# Reading the surface of a PIN domain nuclease with a helical minibinder

The target was a PIN domain nuclease from a toxin-antitoxin system of Ancylobacter. The site posed a mixed chemical problem: nonpolar side chains lay beside arginine and lysine, and a loop offered backbone groups that could bond to either water or a partner. A binder of 66 residues had to cover the greasy parts while accommodating the polar ones. All structures, and every reported gain, loss or neutral effect, were computed rather than measured.

Target sequence: MGMPLLLDTCAALWVAQGAPISDEARGTLIEARLRGAPISISPMSAWEIGKLVEQGRVRLAMEPAKWFSALAGLPGMSIAMMTPETLIASSFLPGVPPLDPVDRVLIATARDQGYRLMTRDRIMLDYAETGYLQAVGC

Starting binder sequence: NRLSDPEFFQELGFEILSVIYNPNISREEFDSVKRAVEELGEGGAEGKAYAKNWMLTLEVAEKYLR

Folding the sequences together gives this model.
Amino acid sequence: MGMPLLLDTCAALWVAQGAPISDEARGTLIEARLRGAPISISPMSAWEIGKLVEQGRVRLAMEPAKWFSALAGLPGMSIAMMTPETLIASSFLPGVPPLDPVDRVLIATARDQGYRLMTRDRIMLDYAETGYLQAVGC
Amino acid sequence: NRLSDPEFFQELGFEILSVIYNPNISREEFDSVKRAVEELGEGGAEGKAYAKNWMLTLEVAEKYLR
């Protein structure tokens, strides 16, 4: 199982902060380490984290840019590519995709680059059940 | 007081993650980080809470050390 992982924004926050996550997610993250599969975060999550901090909905222990750079620079971590093609694809997802633009961009990124998306969002997990997205609950 | 410093906890978290997600981590480096987390857990309630969740993940990761 060498499939790379893409963390959604909340998953990235929880992993970085050592918050409780499911046993399945913990095992999946460790398996990625063992197999050398990258664990990626999206530039869209950087944008979302910045908005959450600005709105007072998330508090980080350091400047958001420093926080994101430190997380992305860890061994086994990488930043997923976000291309114009992926951004356009997010508007044409098959089935009944989520309406939220950030969710759509994350789904399109995962589909285009072969990621399995780690998320706790029921809407994302429900979409994955239709076969258009591979996901891991956290 | 390190236990009341949010930046210290975040820097420790990044250190722990650098160990967990490094497929080439040595046993010595892994043990050093694990020991630091255990020492944090000997502190007050805040240290115990942080140490508990990290120790769960570190214990799983330890099973896969080479």

The binder's first helix lay across a nonpolar patch around the target's Trp67 and Leu74. Its third helix ran past the target's Gly18–Pro20 loop and along the helix bearing Arg26, Ile30 and Leu34. Each trial mutated the working design, meaning the best binder up to that point, and was compared with it.

## Trial 1: I20Q, W54Y and A61K

With I20Q, W54Y and A61K present, the binder's predicted hold on the target loosened greatly. Ile20, in the first helix, had made a backbone hydrogen bond to the target's Arg33. In the third helix, Trp54 had rested on the target's Gln17 and Gly18, while Ala61 grazed its Ile30 and Arg33. The variant could not be placed reliably, and no single mutation could be blamed. All were discarded.

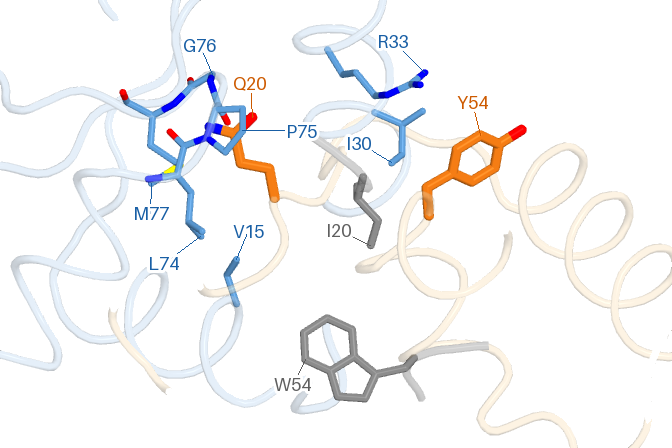
W54Y and I20Q, with the variant laid onto the earlier design's pose, showing old side chains in gray, new ones in orange and target residues including Ile30, Arg33 and Pro75 in blue. Dashes in these pictures mark polar contacts in a single prediction; the discussion ignores those that don't recur across predictions.

## Trial 2: L17T

According to the prediction, the L17T variant bound worse than the working design. Leu17, in the first helix, had nestled against the target's Val15, Ala16 and Leu74. With threonine, no dependable pose emerged. A shorter, partly polar side chain probably filled this nonpolar space poorly, and leucine stayed.

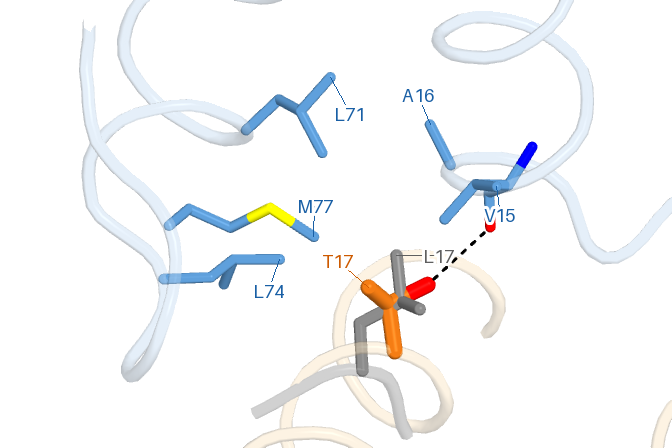
L17T beside the target's Val15, Ala16 and Leu74.

## Trial 3: L17Q, L56K and A61I

Together, L17Q, L56K and A61I counted as a loss for predicted binding. They altered the binder's Leu17, its Leu56 against the target's Arg26, and its peripheral Ala61, leaving the pose uncertain. An amide in the nonpolar surroundings of position 17 was a plausible cause, although the trial did not isolate it. The set was dropped.

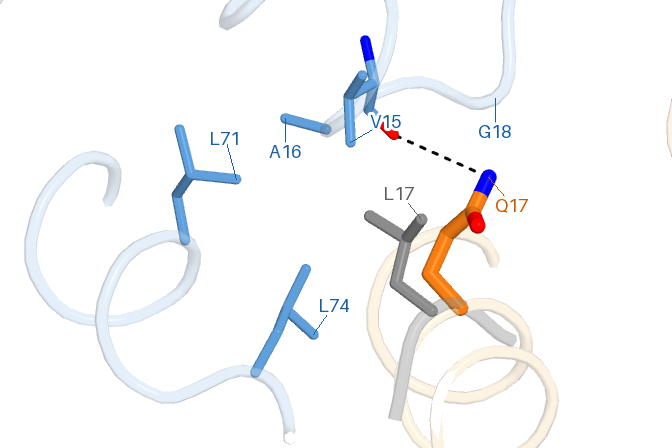
L17Q among the target's Val15, Ala16, Leu71 and Leu74.

## Trial 4: S18A

With S18A in place, the modelled grip held about steady. Alanine at this first-helix position touched the target's Pro75 just as serine had, suggesting that the hydroxyl contributed little. The working design kept Ser18.

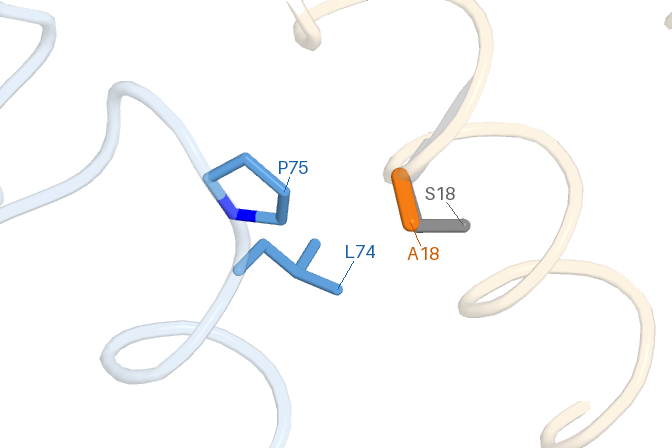
S18A next to the target's Leu74 and Pro75.

## Trial 5: T57S

The prediction had the T57S variant binding better than the working design. Serine, in the third helix, preserved threonine's hydrogen bond and packing with the target's Arg26. Elsewhere, the binder's Pro6 met the target's Ala61, and the binder's Ile20 met Ile30. Removing a methyl group while keeping the hydroxyl may have let the helices settle closer. T57S was carried forward.

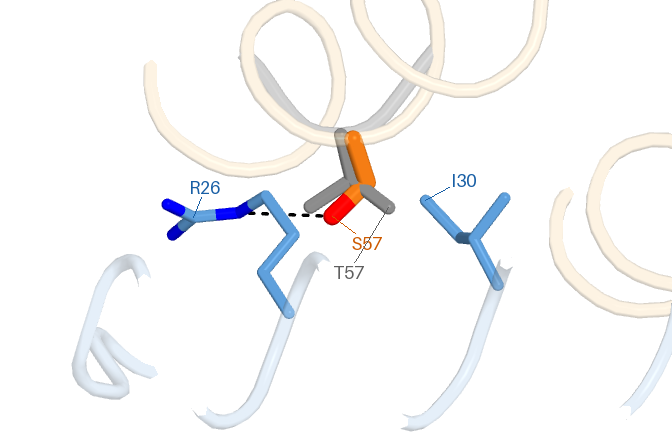
T57S with the target's Arg26 and Ile30.

## Trial 6: F14L

F14L ranked as a heavy loss for computed binding. Phe14, in the first helix, had sat among the target's Met62, Trp67, Ala70, Leu71 and Leu74, and the leucine variant found no convincing pose. Leucine is also hydrophobic, so the pocket seemed to need the size or flat face of the ring. Phenylalanine was retained.

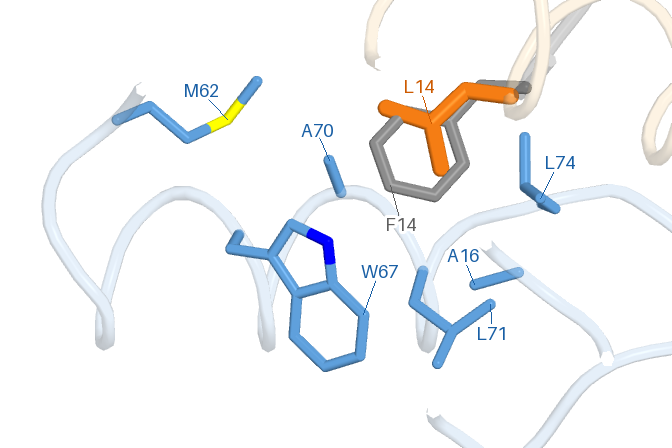
F14L amid the target's Met62, Trp67, Ala70, Leu71 and Leu74.

## Trial 7: W54L

Once W54L was present, the predicted hold loosened. Tryptophan had covered the target's Gln17 and Gly18, whereas leucine made no lasting contact. The binder's Tyr50 now touched Gly18 and its Phe14 touched Ala16, but its Gln10 lost a hydrogen bond to the target's Trp67 and its Leu17 left Val15. The broad indole probably supplied reach that leucine lacked, and it was kept.

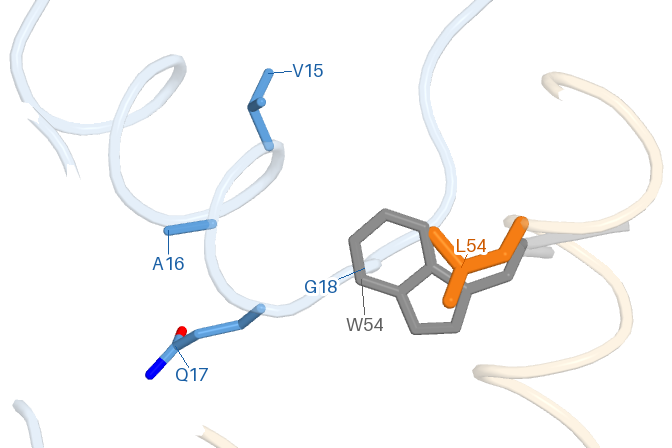
W54L facing the target's Gln17 and Gly18.

## Trial 8: N53H

By the calculation, the N53H variant bound less well than the working design. Asn53, in the third helix, had leaned on the target's Pro20. Histidine instead lay against Gly18 and Ala19 and hydrogen-bonded to the Gly18 backbone. These contacts did not explain the decline, though the ring may have been awkwardly large beside the loop. The mutation was rejected.

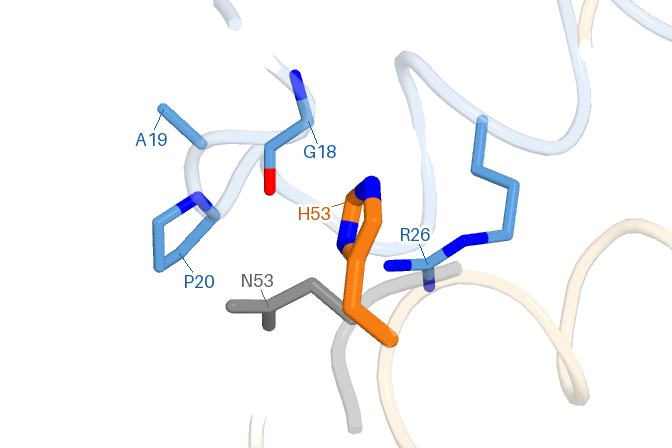
N53H at the target's Gly18, Ala19 and Pro20, with Arg26.

## Trial 9: P6M, E11A and I20T

The combination of P6M, E11A and I20T amounted to a severe predicted loss. In the first helix, Pro6 had touched the target's Ala61, Glu11 had formed a salt bridge with its Lys66, and Ile20 had rested on its Ile30. No trustworthy pose remained. Losing the charge or the nonpolar packing could have mattered, but the effects were inseparable, and none of the mutations was kept.

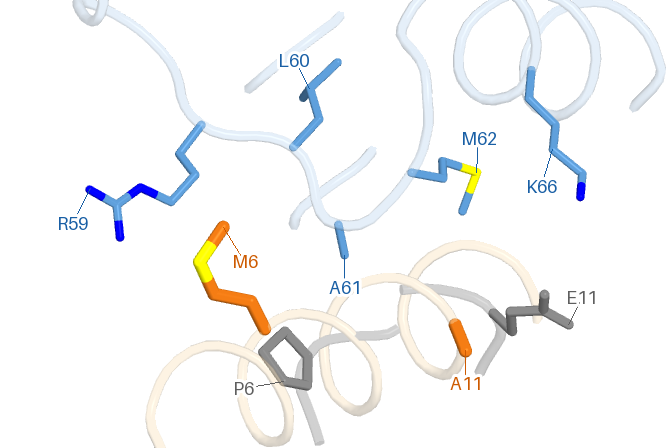
P6M and E11A near the target's Ala61, Met62 and Lys66.

## Trial 10: Y21S

With Y21S, the binder's computed hold weakened sharply. Tyr21, at the end of the first helix, had spread over the target's Leu29, Ile30 and Arg33, with its backbone hydrogen-bonded to Arg33. The serine variant could not be positioned with confidence. Since serine has the same backbone, the missing ring was the likelier cause. Tyrosine remained.

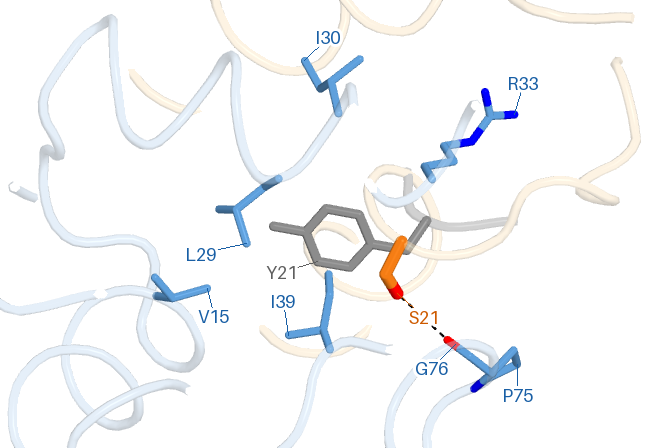
Y21S with the target's Leu29, Ile30, Arg33 and Ile39.

## Trial 11: Y64H

According to the prediction, the Y64H variant bound about as well as the working design. Near the end of the third helix, histidine kept tyrosine's contact with the target's Leu34 but gave up Ile30. The binder's Pro6 also slipped off the target's Ala61. This edge of the interface apparently tolerated a smaller, more polar ring, but the mutation was not adopted.

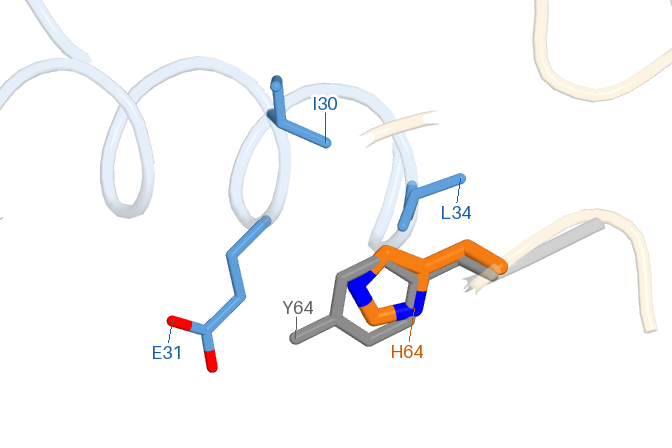
Y64H alongside the target's Ile30, Glu31 and Leu34.

## Trial 12: L56A

L56A could be called neutral for predicted binding. Alanine still touched the target's Arg26, so leucine's branched end seemed to add little. The binder's Tyr64 gained packing and a hydrogen bond with the target's Glu31, while its Pro6 lost the target's Ala61. The working design was unchanged.

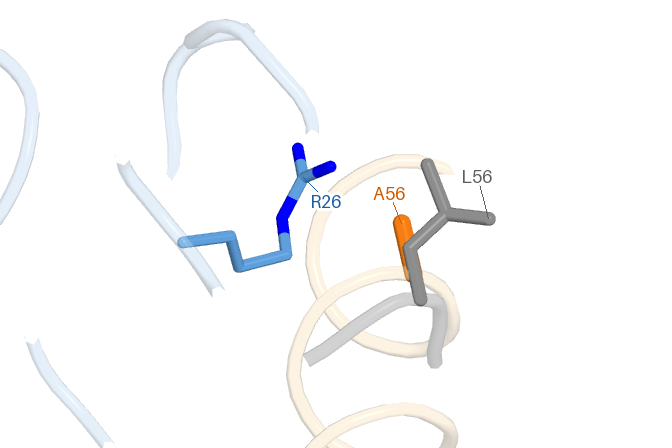
L56A opposite the target's Arg26.

## Trial 13: S18P

With S18P present, the modelled hold slackened. The contact at this position moved from the target's Pro75 to Leu74. Farther away, the binder's Glu7 and Glu11 lost their salt bridges to the target's Lys66, and its Pro6 left the target's Ala61. Proline cannot donate a helical backbone hydrogen bond, so, unlike alanine, it probably distorted the first helix. Serine stayed.

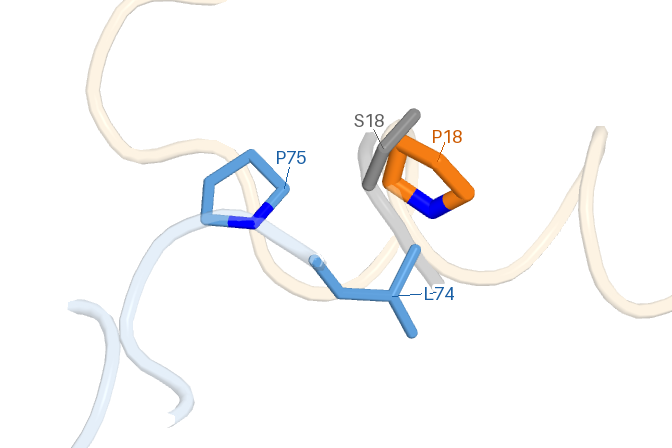
S18P by the target's Leu74 and Pro75.

## Trial 14: L56K

The L56K variant was predicted to bind better than the working design. Lysine packed against the target's Arg26 as leucine had, while bringing a positive charge close to another. The contacts did not account for the gain, although a flexible chain might lie along arginine and turn its charged tip toward water. L56K, previously seen only within a losing combination, joined the working design.

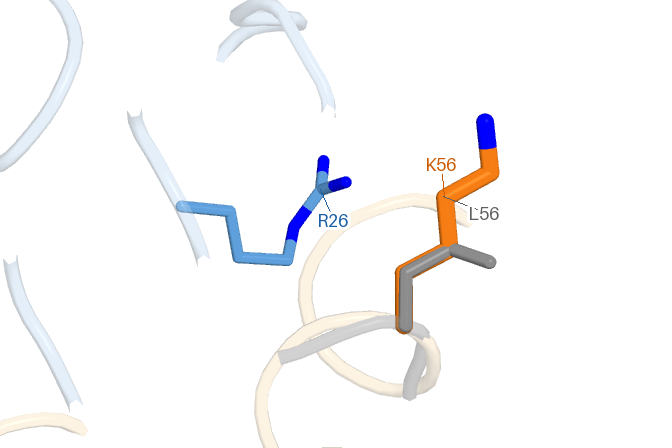
L56K beside the target's Arg26.

## Trial 15: K56S

K56S went down as a loss for computed binding. Serine only brushed the target's Arg26, so it relieved the meeting of like charges but surrendered most of the packing. Leucine, alanine and lysine had all maintained that packing, which suggested that it mattered more than the repulsion. Lys56 was kept.

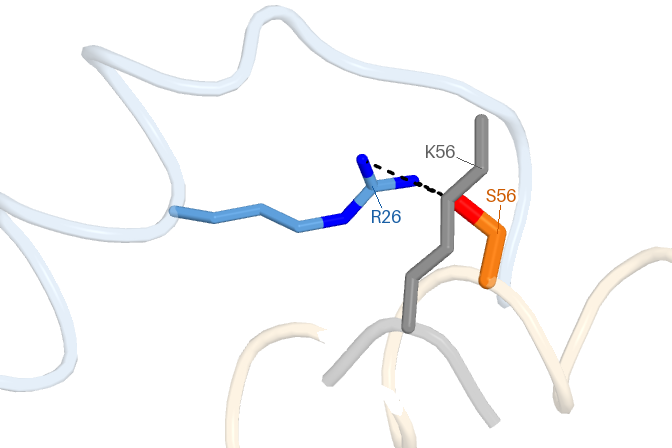
K56S across from the target's Arg26.

## Trial 16: E11F

With E11F in place, the predicted grip loosened. The binder exchanged a salt bridge to the target's Lys66 for a ring contact with Met62, and its Trp54 lost touch with the target's Gln17. At the charged rim of the nonpolar patch, added hydrophobic surface apparently did not make up for the ion pair. Glutamate remained.

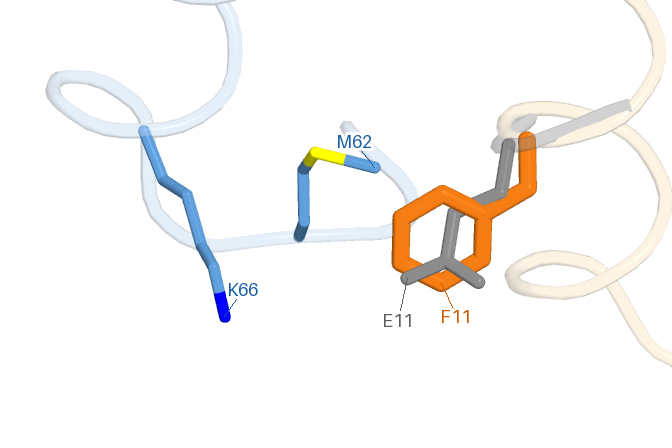
E11F with the target's Met62 and Lys66.

## Trial 17: Y50R

According to the prediction, the Y50R variant outperformed the working design. Tyr50, in the third helix, had made no persistent contact. Arginine lay along the target's Gln17 and Gly18 and hydrogen-bonded to the Gln17 backbone. The binder's Trp54 gave up Gln17, while its Glu7 reached the target's Met62 and its Phe14 reached Ala16. A long hydrogen-bond donor seemed well suited to the backbone carbonyl there, and Y50R was carried forward.

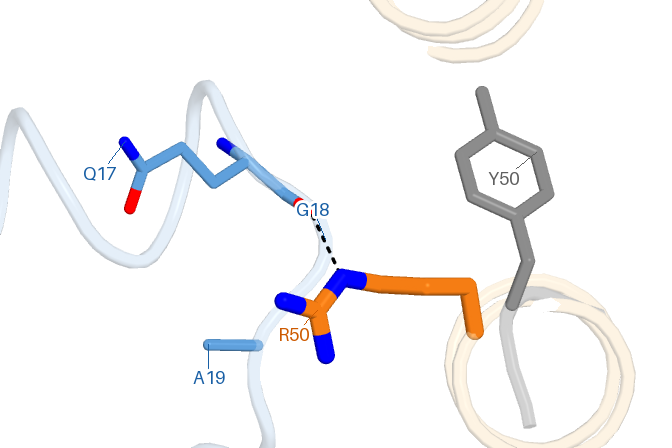
Y50R at the target's Gln17, Gly18 and Ala19.

## Trial 18: P23V

P23V counted against predicted binding. Pro23, in the loop after the first helix, had rested on the target's Arg33. Valine touched both Arg33 and Leu34, but the binder's Tyr64 lost the target's Ile30. Proline's rigidity may have been worth more than the wider contact, and the working design kept it.

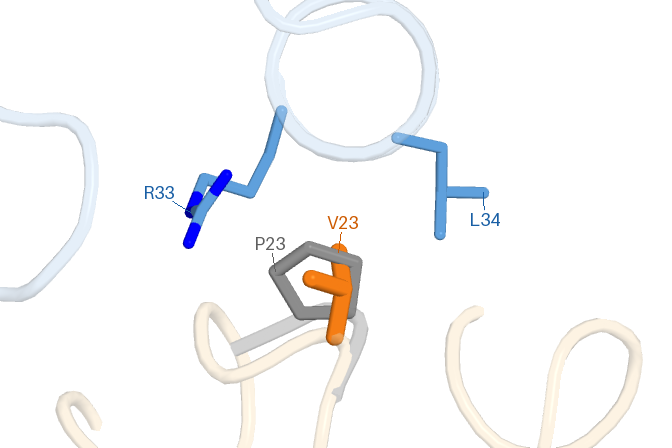
P23V against the target's Arg33 and Leu34.

## Trial 19: F9V, N53S and V60L

With F9V, N53S and V60L together, the predicted hold tightened. Position 9, in the first helix, had no stable target contact before or after. Asn53 had by now been hydrogen-bonding to the target's Arg26 and to the backbone of Gly18 and Ala19. Serine kept the Ala19 bond and engaged Arg26 through its own backbone.

In the same helix, Leu60 extended valine's contact with the target's Ile30 to Arg26, and Trp54 regained the target's Gln17. A smaller residue at the loop and a longer one along the helix may have improved the fit, but no mutation could be credited alone. All were kept.

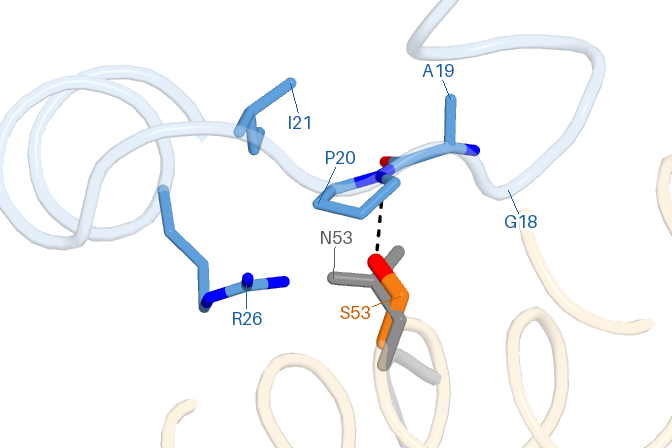
N53S among the target's Gly18, Ala19, Pro20 and Arg26.

## The final design

The best design overall carried F9V, Y50R, N53S, L56K, T57S and V60L. It was predicted to bind far better than the starting design, with a confidently modelled interface.

Final binder sequence: NRLSDPEFVQELGFEILSVIYNPNISREEFDSVKRAVEELGEGGAEGKARAKSWMKSLELAEKYLR

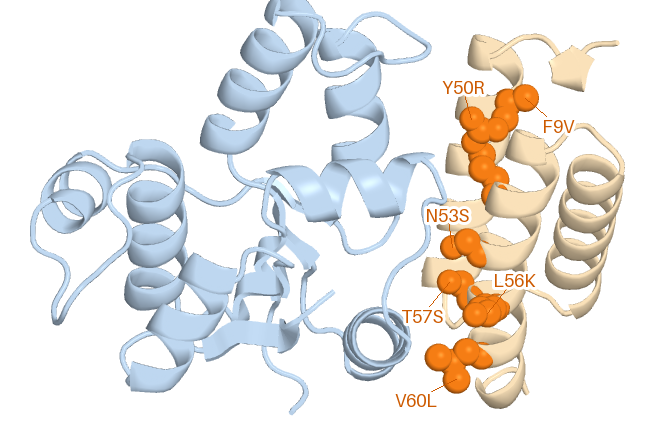
The whole final complex, with the target in pale blue, the binder in pale orange and side chains that differ from the start as orange spheres.

## What this target wants from a binder

On the binder's first helix, the predictions favored large nonpolar anchors: Phe14 in the pocket around the target's Trp67, Leu17 against its Val15 and Leu74, and Tyr21 over its Leu29 and Arg33. Polar groups bordered them. The binder's Glu7 and Glu11 paired with the target's Lys66, and its Gln10 hydrogen-bonded to Trp67 and the Ala16 backbone.

On the third helix, the predictions favored a long donor at position 50 and a broad ring at 54, both facing the target's Gln17 and Gly18. Near the target's Arg26, serine was preferred to threonine at position 57, and lysine did best at 56 despite its charge. Ser53 and Leu60 were supported only as part of a combination. Alanine at 18 and histidine at 64 were tolerated.

The predictions argued against shrinking the anchors or Trp54, putting proline within the first helix at position 18, replacing the loop's Pro23 with valine, placing histidine at 53 or serine at 56, and trading the charge at position 11 for an aromatic ring.